Student: The target is a bacterial P-II family nitrogen regulator: MYLLILVLEQNSLLPEILEKLLEAGVTGTTVLNSVGMGRLLAQYGKDSPVGQVVKEKLRKGNYTNKTLFAVIRSEEILDRAVDTINELVGDLEKPDTGIMFTIKLDRAFGLI

The starting minibinder is: SPNRIANAIAAMAQQIAYEIEEGEPYSLEQLRQIIFVNRVLIEAVEEGNIEVSDEPGNGNGSFTKAELLALLREALEKAEEKAERLSQ

Here is the predicted structure of the unmutated complex.
């Protein structure tokens, strides 16, 4: 089991990243200031409370750091998630992009 | 890259603590995830699995191990207190 942490300095891609993480099989994701990831991605649309908040911040040009963290069950899902994020964000080593890192968990317990 | 990871963790912990103090309406599910992640990160920092600069912070967001742990523990405590209130 793995913890994925993604910090974005430019967060215009966040809705698409959340969509792609769900397609990769990631559940149990949290974005600071958001509802649980699974419910958010299952309810794509203008009318979701989180979707409207994200849309308004983007429309106003309010760029802040956003932090996403996800608990990922398998290495195969993690590899898909990392590959998808890299495709969308590009080279995270560029200035003013962000950072992604992972931590291997020795064992899983409880629902996260 | 070690400084970037430590700085990202510190920024996340500060943001969590600030948002909880300001009344951000995190759900119980979100708070449980925040609690879990902060516990994982505290253990990783304590065990040396996250490399942290030995130099004192002096501009540009460098953090000592002790400073990083203090930020993580503050965020954890605030999230635990709020989760307990919501679970009643």
């Amino acid at each position: 089991m793995y913890l994925l942490i993604l910090v974005l300095e430019q967060n215009s891609l966040l809705p698409e990243i959340l969509e792609k993480l769900l397609e990769a099989g990631v559940t149990g994701t949290t974005v600071l200031n958001s509802v649980g990831m699974g419910r958010l991605l299952a309810q794509y649309g203008k009318d979701s409370p989180v979707g409207q908040v994200v849309k308004e911040k983007l429309r106003k040009g309010n760029y802040t750091n956003k932090t996403l963290f996800a608990v990922i069950r398998s290495e195969e899902i993690l590899d898909r998630a990392v590959d998808t994020i890299n495709e969308l964000v590009g080279d995270l080593e560029k200035p003013d992009t962000g950072i992604m890192f992972t931590i291997k968990l020795d064992r899983a317990f409880g629902l996260i | 890259s070690p400084n970037r990871i430590a700085n990202a963790i510190a920024a996340m912990a500060q943001q969590i603590a600030y948002e909880i103090e300001e009344g951000e309406p995190y759900s119980l599910e979100q708070l449980r995830q925040i609690i879990f992640v902060n516990r994982v990160l505290i253990e990783a920092v304590e065990e040396g699995n996250i490399e942290v600069s030995d130099e004192p912070g002096n501009g540009n967001g460098s953090f000592t191990k002790a400073e990083l742990l203090a930020l993580l523990r503050e965020a954890l405590e605030k999230a635990e207190e709020k989760a307990e209130r919501l679970s009643q």

All structures and outcomes here are predictions, with no measurements behind them.

Would substituting binder Gln15 to Val hurt its grip?

Tutor: No, the predicted grip improves greatly. Gln15, in the binder's first helix, only grazes target Asn33. Valine packs against target Ser34 and Leu58, and the binder shifts to meet target Met37 and Val54. A compact hydrophobic side chain seems to seat this helix better. This variant becomes the template for further substitutions.

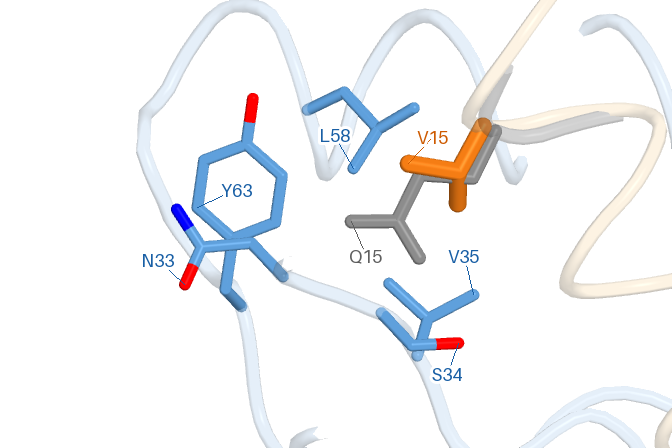
Gln15 to Val near target Asn33, Ser34 and Leu58, with the old side chain gray, the new orange and target residues blue. Here and below, any dashes link polar atoms that lie close in one sampled model; some don't hold up in repeat predictions, and the text doesn't count them.

Student: Assess whether Ala11 to Gly, Gln30 to Lys and Phe36 to Ala damage binding.

Tutor: They don't; predicted binding is stable. Binder position 36 gives up target Val71, Leu105 and Ile112, while the lysine hydrogen-bonds to the backbone of target Val31. Gain may offset loss. The template stays.

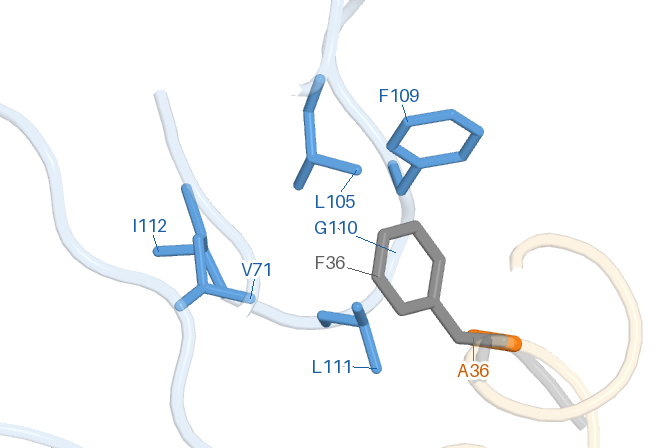
Phe36 to Ala near target Val71, Leu105, Leu111 and Ile112.

Student: Do Met12 to Arg, Tyr18 to Gln and Glu47 to Asn undermine what the template does well?

Tutor: Yes, severely, in the prediction. No reliable placement emerges, so contacts cannot explain it. Burying a charge where methionine meets target Thr67 could contribute, as could losing the tyrosine ring.

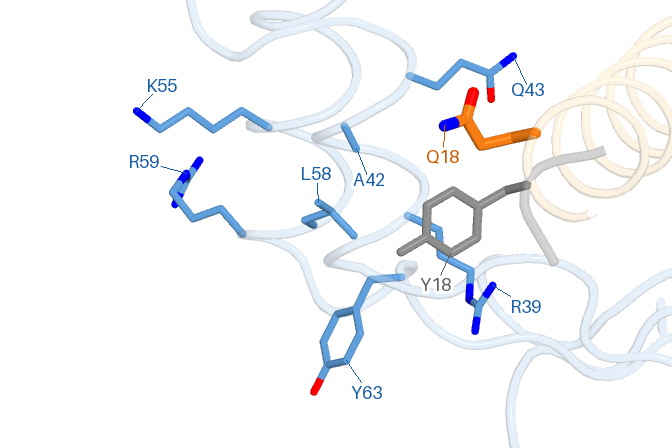
Tyr18 to Gln with target Lys55, Leu58 and Arg59.

Student: My colleague thinks Tyr18 to Ala alone binds more poorly than the template. Is that true?

Tutor: Yes, predicted binding is far poorer. Tyrosine lies against target Lys55 and Leu58 and hydrogen-bonds to the backbone of target Arg59. Alanine hardly reaches this helix, apparently leaving it without an anchor.

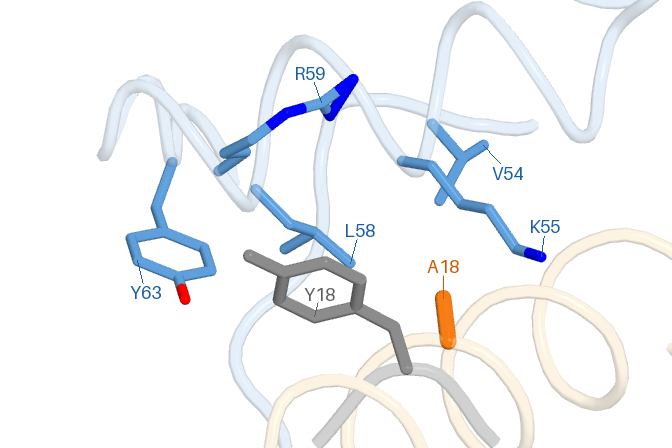
Tyr18 to Ala near target Lys55, Leu58 and Arg59.

Student: Is Tyr18 to Ala favorable when paired with Glu21 to Asp?

Tutor: No, the pair is computed to be very unfavorable. Aspartate forms a salt bridge with target Lys55, but the tyrosine's hydrogen bond is gone and binder Val15 loses target Leu58.

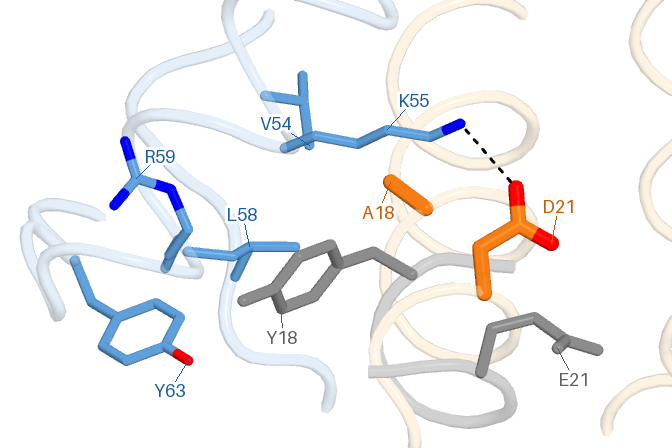
Tyr18 to Ala and Glu21 to Asp near target Val54, Lys55 and Leu58.

Student: Would Val40 to Thr with Gly61 to Ala likely compromise the binder's hold?

Tutor: Yes, the modelled hold weakens. Val40, in the binder's second helix, touches target Leu3, Ile103 and Leu105; threonine keeps only the first. The loop alanine gains target Leu41 and Lys46. A hydroxyl in the hydrophobic patch may be costly, though neither substitution is isolated here.

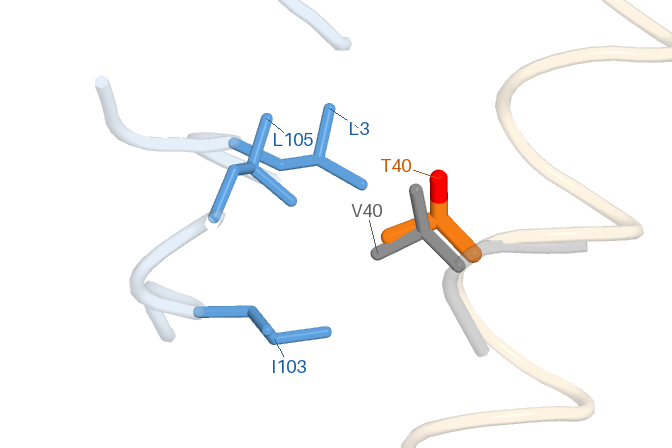
Val40 to Thr near target Leu3, Ile103 and Leu105.

Student: Would Gln33 to Glu hurt the grip?

Tutor: No, predicted binding holds steady. This second-helix position keeps target Phe69 and trades target Ile112 for a hydrogen bond to target Thr30, seemingly an even exchange. It isn't carried forward.

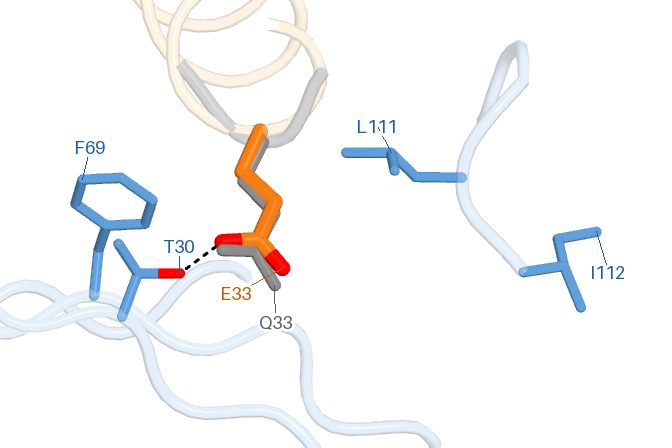
Gln33 to Glu near target Thr30, Phe69 and Ile112.

Student: Assess whether Ile9 to Leu with Met12 to Phe damages binding.

Tutor: It does; computed binding suffers. Leucine retains target Phe101, and phenylalanine adds target Leu32 and Phe69. These contacts don't explain the decline, though a rigid ring may fit less comfortably than flexible methionine.

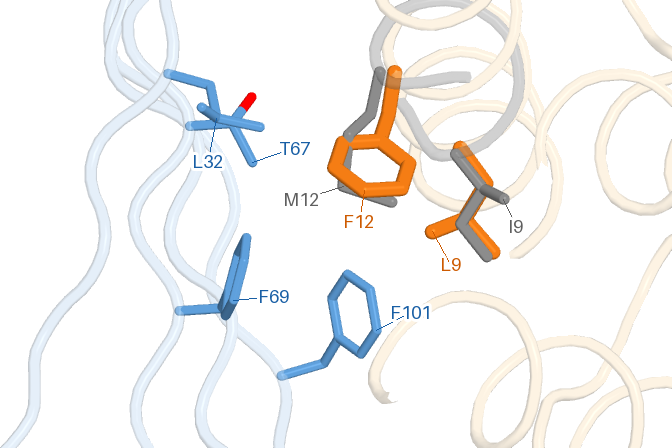
Met12 to Phe and Ile9 to Leu near target Leu32, Thr67, Phe69 and Phe101.

Student: Does Phe36 to Tyr undermine the template?

Tutor: Yes, it is predicted to. The second-helix ring keeps target Val71, Leu105 and Ile112 but loses target Leu111. Its added hydroxyl probably suits these nonpolar surroundings poorly.

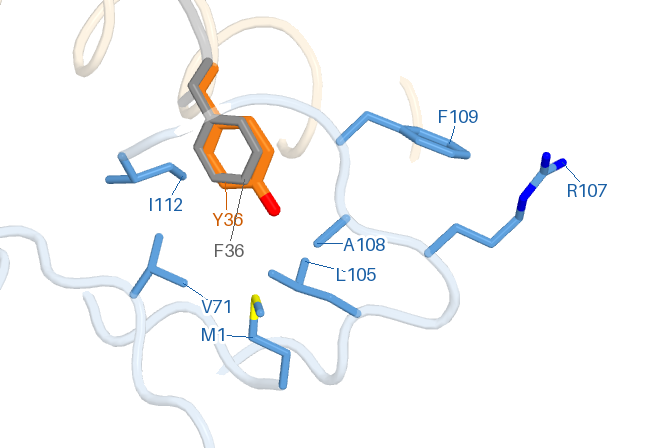
Phe36 to Tyr near target Val71, Leu105 and Ile112.

Student: My colleague expects poorer binding from Ala11 to Gly, Tyr18 to Ala and Glu19 to Phe. Do you agree?

Tutor: No, predicted binding is stronger. Binder position 19 exchanges a hydrogen bond to target Tyr63 for packing across target Asn33, Ser34, Val35 and Val54. The alanine also meets that last valine, while the glycine only skims target Met37. The new ring plausibly replaces the tyrosine as an anchor. All three substitutions enter the template.

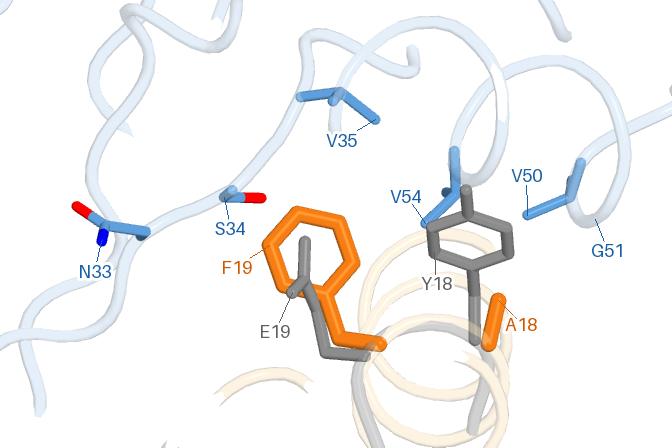
Glu19 to Phe and Tyr18 to Ala near target Asn33, Ser34, Val35 and Val54.

Student: Is Ala8 to Lys a favorable change?

Tutor: No, it is modelled as unfavorable. Lysine still touches target Ile99, but binder Arg4, Ile5 and Met12 lose packing with target Ile99, Phe101 and Thr67, respectively. The long, charged side chain may crowd its first-helix neighbors.

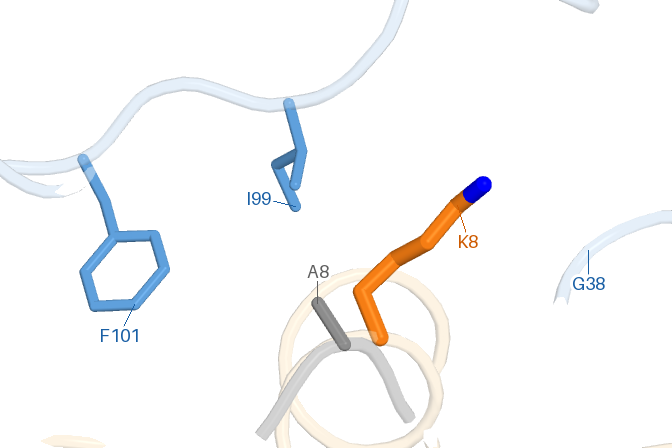
Ala8 to Lys near target Ile99 and Phe101.

Student: Would Val37 to Leu with Asn49 to Gln compromise the hold?

Tutor: Unlikely; the hold is expected to tighten. The second-helix leucine keeps target Phe69 and moves from target Leu3 to Ile5. The loop glutamine, unlike asparagine, settles against target Ile103 and Lys104, hydrogen-bonding to the latter's backbone. Extra reach may help either position, and both join the template.

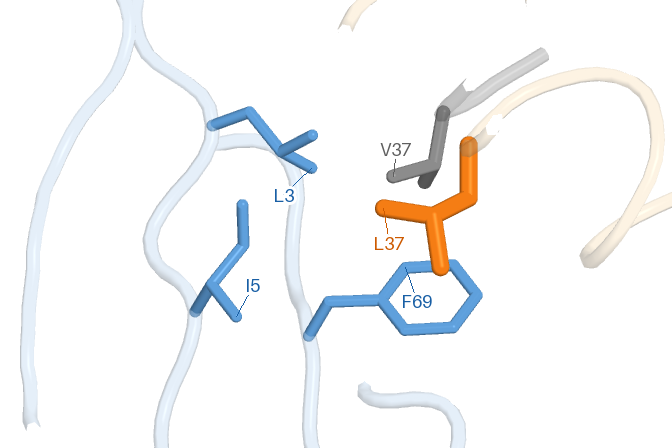
Val37 to Leu near target Leu3, Ile5 and Phe69.

Student: Would Glu24 to Val, Ser62 to Val and Phe63 to Val hurt the grip?

Tutor: No, the modelled grip is similar. In the binder's loops, Val24 gains target Tyr63, while Val63 meets target Tyr44 in place of Leu41, Gly45 and Lys46. Packing seems merely redistributed, and the template stands.

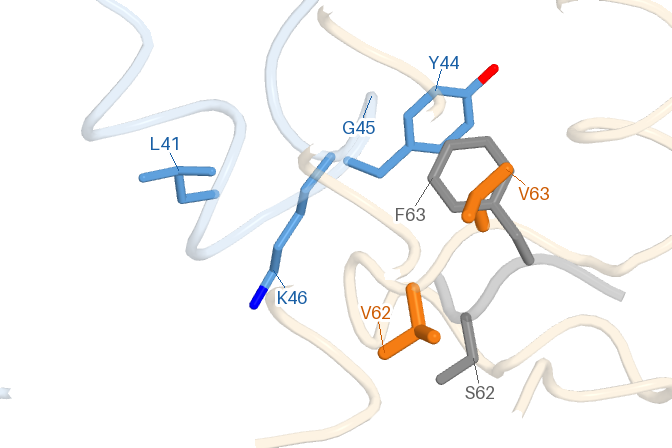
Phe63 to Val and Ser62 to Val near target Leu41, Tyr44 and Lys46.

Student: Assess whether Ile34 to Met with Leu37 to Phe damages binding.

Tutor: It does; predicted binding suffers badly. Methionine nearly loses target Leu32, and phenylalanine leaves target Ile5 for Leu3 and Thr30. Binder Ala8 and Met12 also lose target Ile99 and Val7, suggesting that a bulkier second helix disturbs the first.

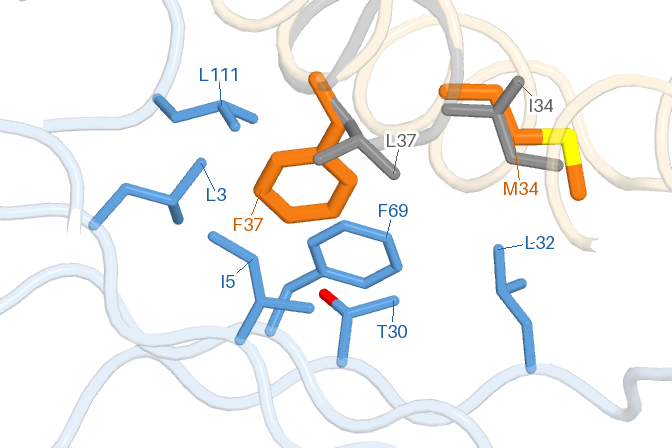
Leu37 to Phe and Ile34 to Met near target Leu3, Ile5, Leu32 and Phe69.

Student: Do Arg4 to Phe and Arg39 to Ile undermine the template?

Tutor: Yes, computed binding falls sharply. Binder Arg4, early in the first helix, forms a salt bridge with target Glu93 and hydrogen bonds to the backbones of target Leu92 and Gly98. Phenylalanine preserves only the packing against target Ile99. Binder position 39 makes no lasting contact either way, so those lost polar bonds are the likelier cause.

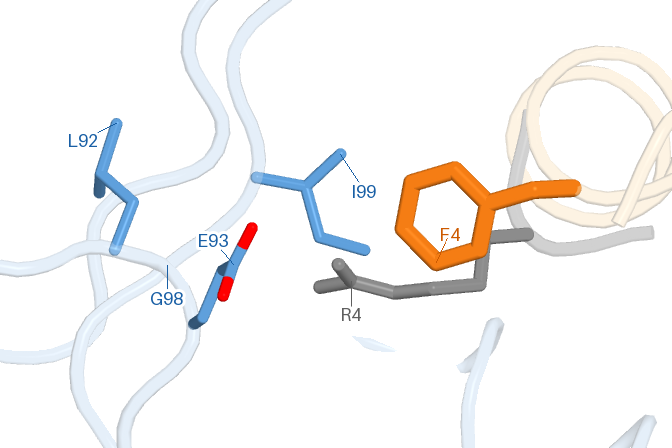
Arg4 to Phe near target Leu92, Glu93, Gly98 and Ile99.

Student: Does Glu22 to Met with Glu47 to Asp bind more poorly, as my colleague suspects?

Tutor: No, predicted binding is comparable. Methionine still lies against target Lys55 and Leu58 but forfeits the salt bridge to that lysine. The shorter aspartate avoids the like charge of target Asp106, perhaps compensating. Neither is kept.

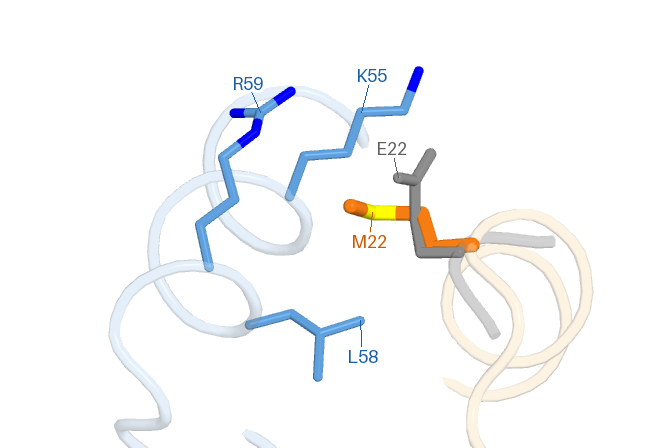
Glu22 to Met near target Lys55 and Leu58.

Student: Is Leu71 to Tyr favorable?

Tutor: It is predicted to be neutral, and isn't kept. This third-helix tyrosine only brushes target Lys46, whose backbone hydrogen bond with binder Gly61 disappears at no evident cost.

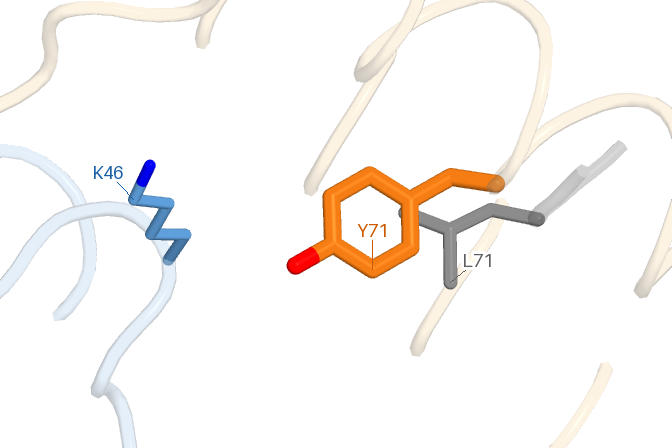
Leu71 to Tyr near target Lys46.

Student: Would Gly61 to Ala alone compromise the hold?

Tutor: Unlikely; the modelled hold stays about the same, so the template remains. Alanine trades the backbone bond with target Lys46 for contact with target Leu41. This points to Val40 to Thr as the earlier pair's liability, although the template has since changed.

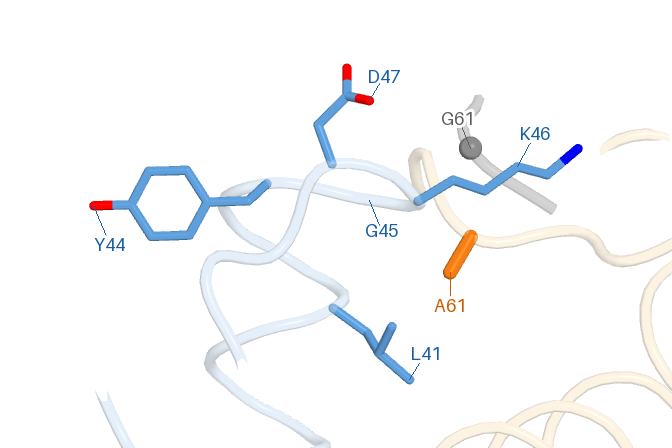
Gly61 to Ala near target Leu41 and Lys46.

Student: Would Phe19 to Glu with Ile35 to Tyr hurt the grip?

Tutor: Yes, predicted binding weakens. Glutamate hydrogen-bonds to target Asn33 and Tyr63 but loses target Ser34, Val35 and Val54, and the binder shifts. Binder position 35 has no stable contact before or after, so the missing ring probably matters more.

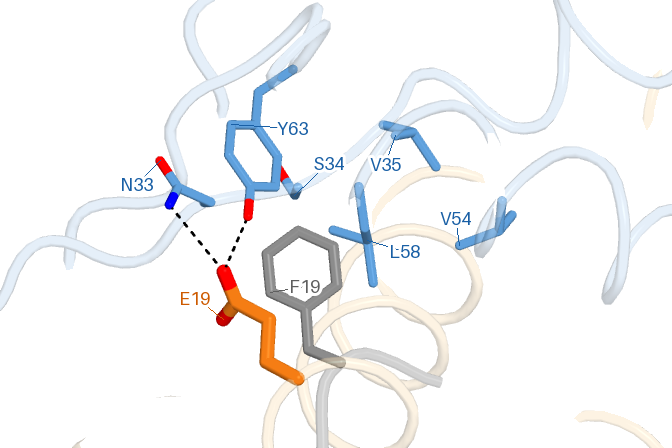
Phe19 to Glu near target Asn33, Val35, Val54 and Tyr63.

Student: Which design is best overall?

Tutor: The one carrying Ala11 to Gly, Gln15 to Val, Tyr18 to Ala, Glu19 to Phe, Val37 to Leu and Asn49 to Gln. It has a confidently modelled interface and is predicted to bind far better than the start: SPNRIANAIAGMAQVIAAFIEEGEPYSLEQLRQIIFLNRVLIEAVEEGQIEVSDEPGNGNGSFTKAELLALLREALEKAEEKAERLSQ

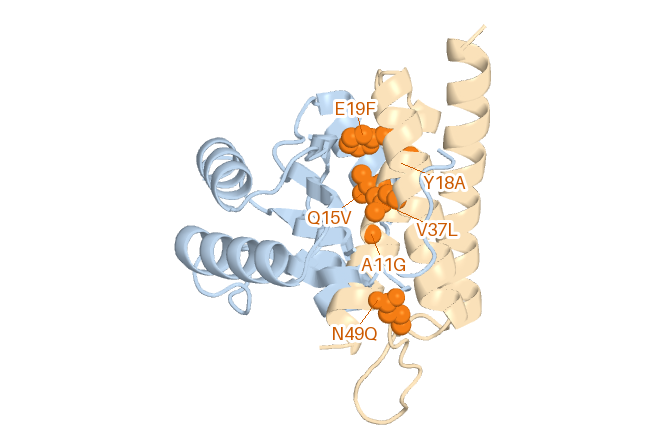
The final complex, with the target pale blue, the binder pale orange and side chains that differ from the start as orange spheres.

Student: What does this target want from a binder?

Tutor: The predictions favor well-fitted hydrophobic side chains over the target's strands: binder Met12 and Leu37 around target Ile5, and binder Val40 against target Leu3, Ile103 and Leu105. They also favor an aromatic anchor at binder position 18 or 19, beside target Leu58. Binder Val15 brings the clearest single gain, though it has no steady contact in the final complex. Polar groups appear useful where they find partners, with binder Arg4 reaching target Glu93 and nearby backbone, and binder Gln49 the backbone of target Lys104.

On the binder, the predictions disfavor lysine at 8, tyrosine at 36 and removing the aromatic anchor without a replacement. Less certainly, because these come from combined substitutions, they argue against arginine or phenylalanine at 12, phenylalanine at 37, threonine at 40 and losing Arg4.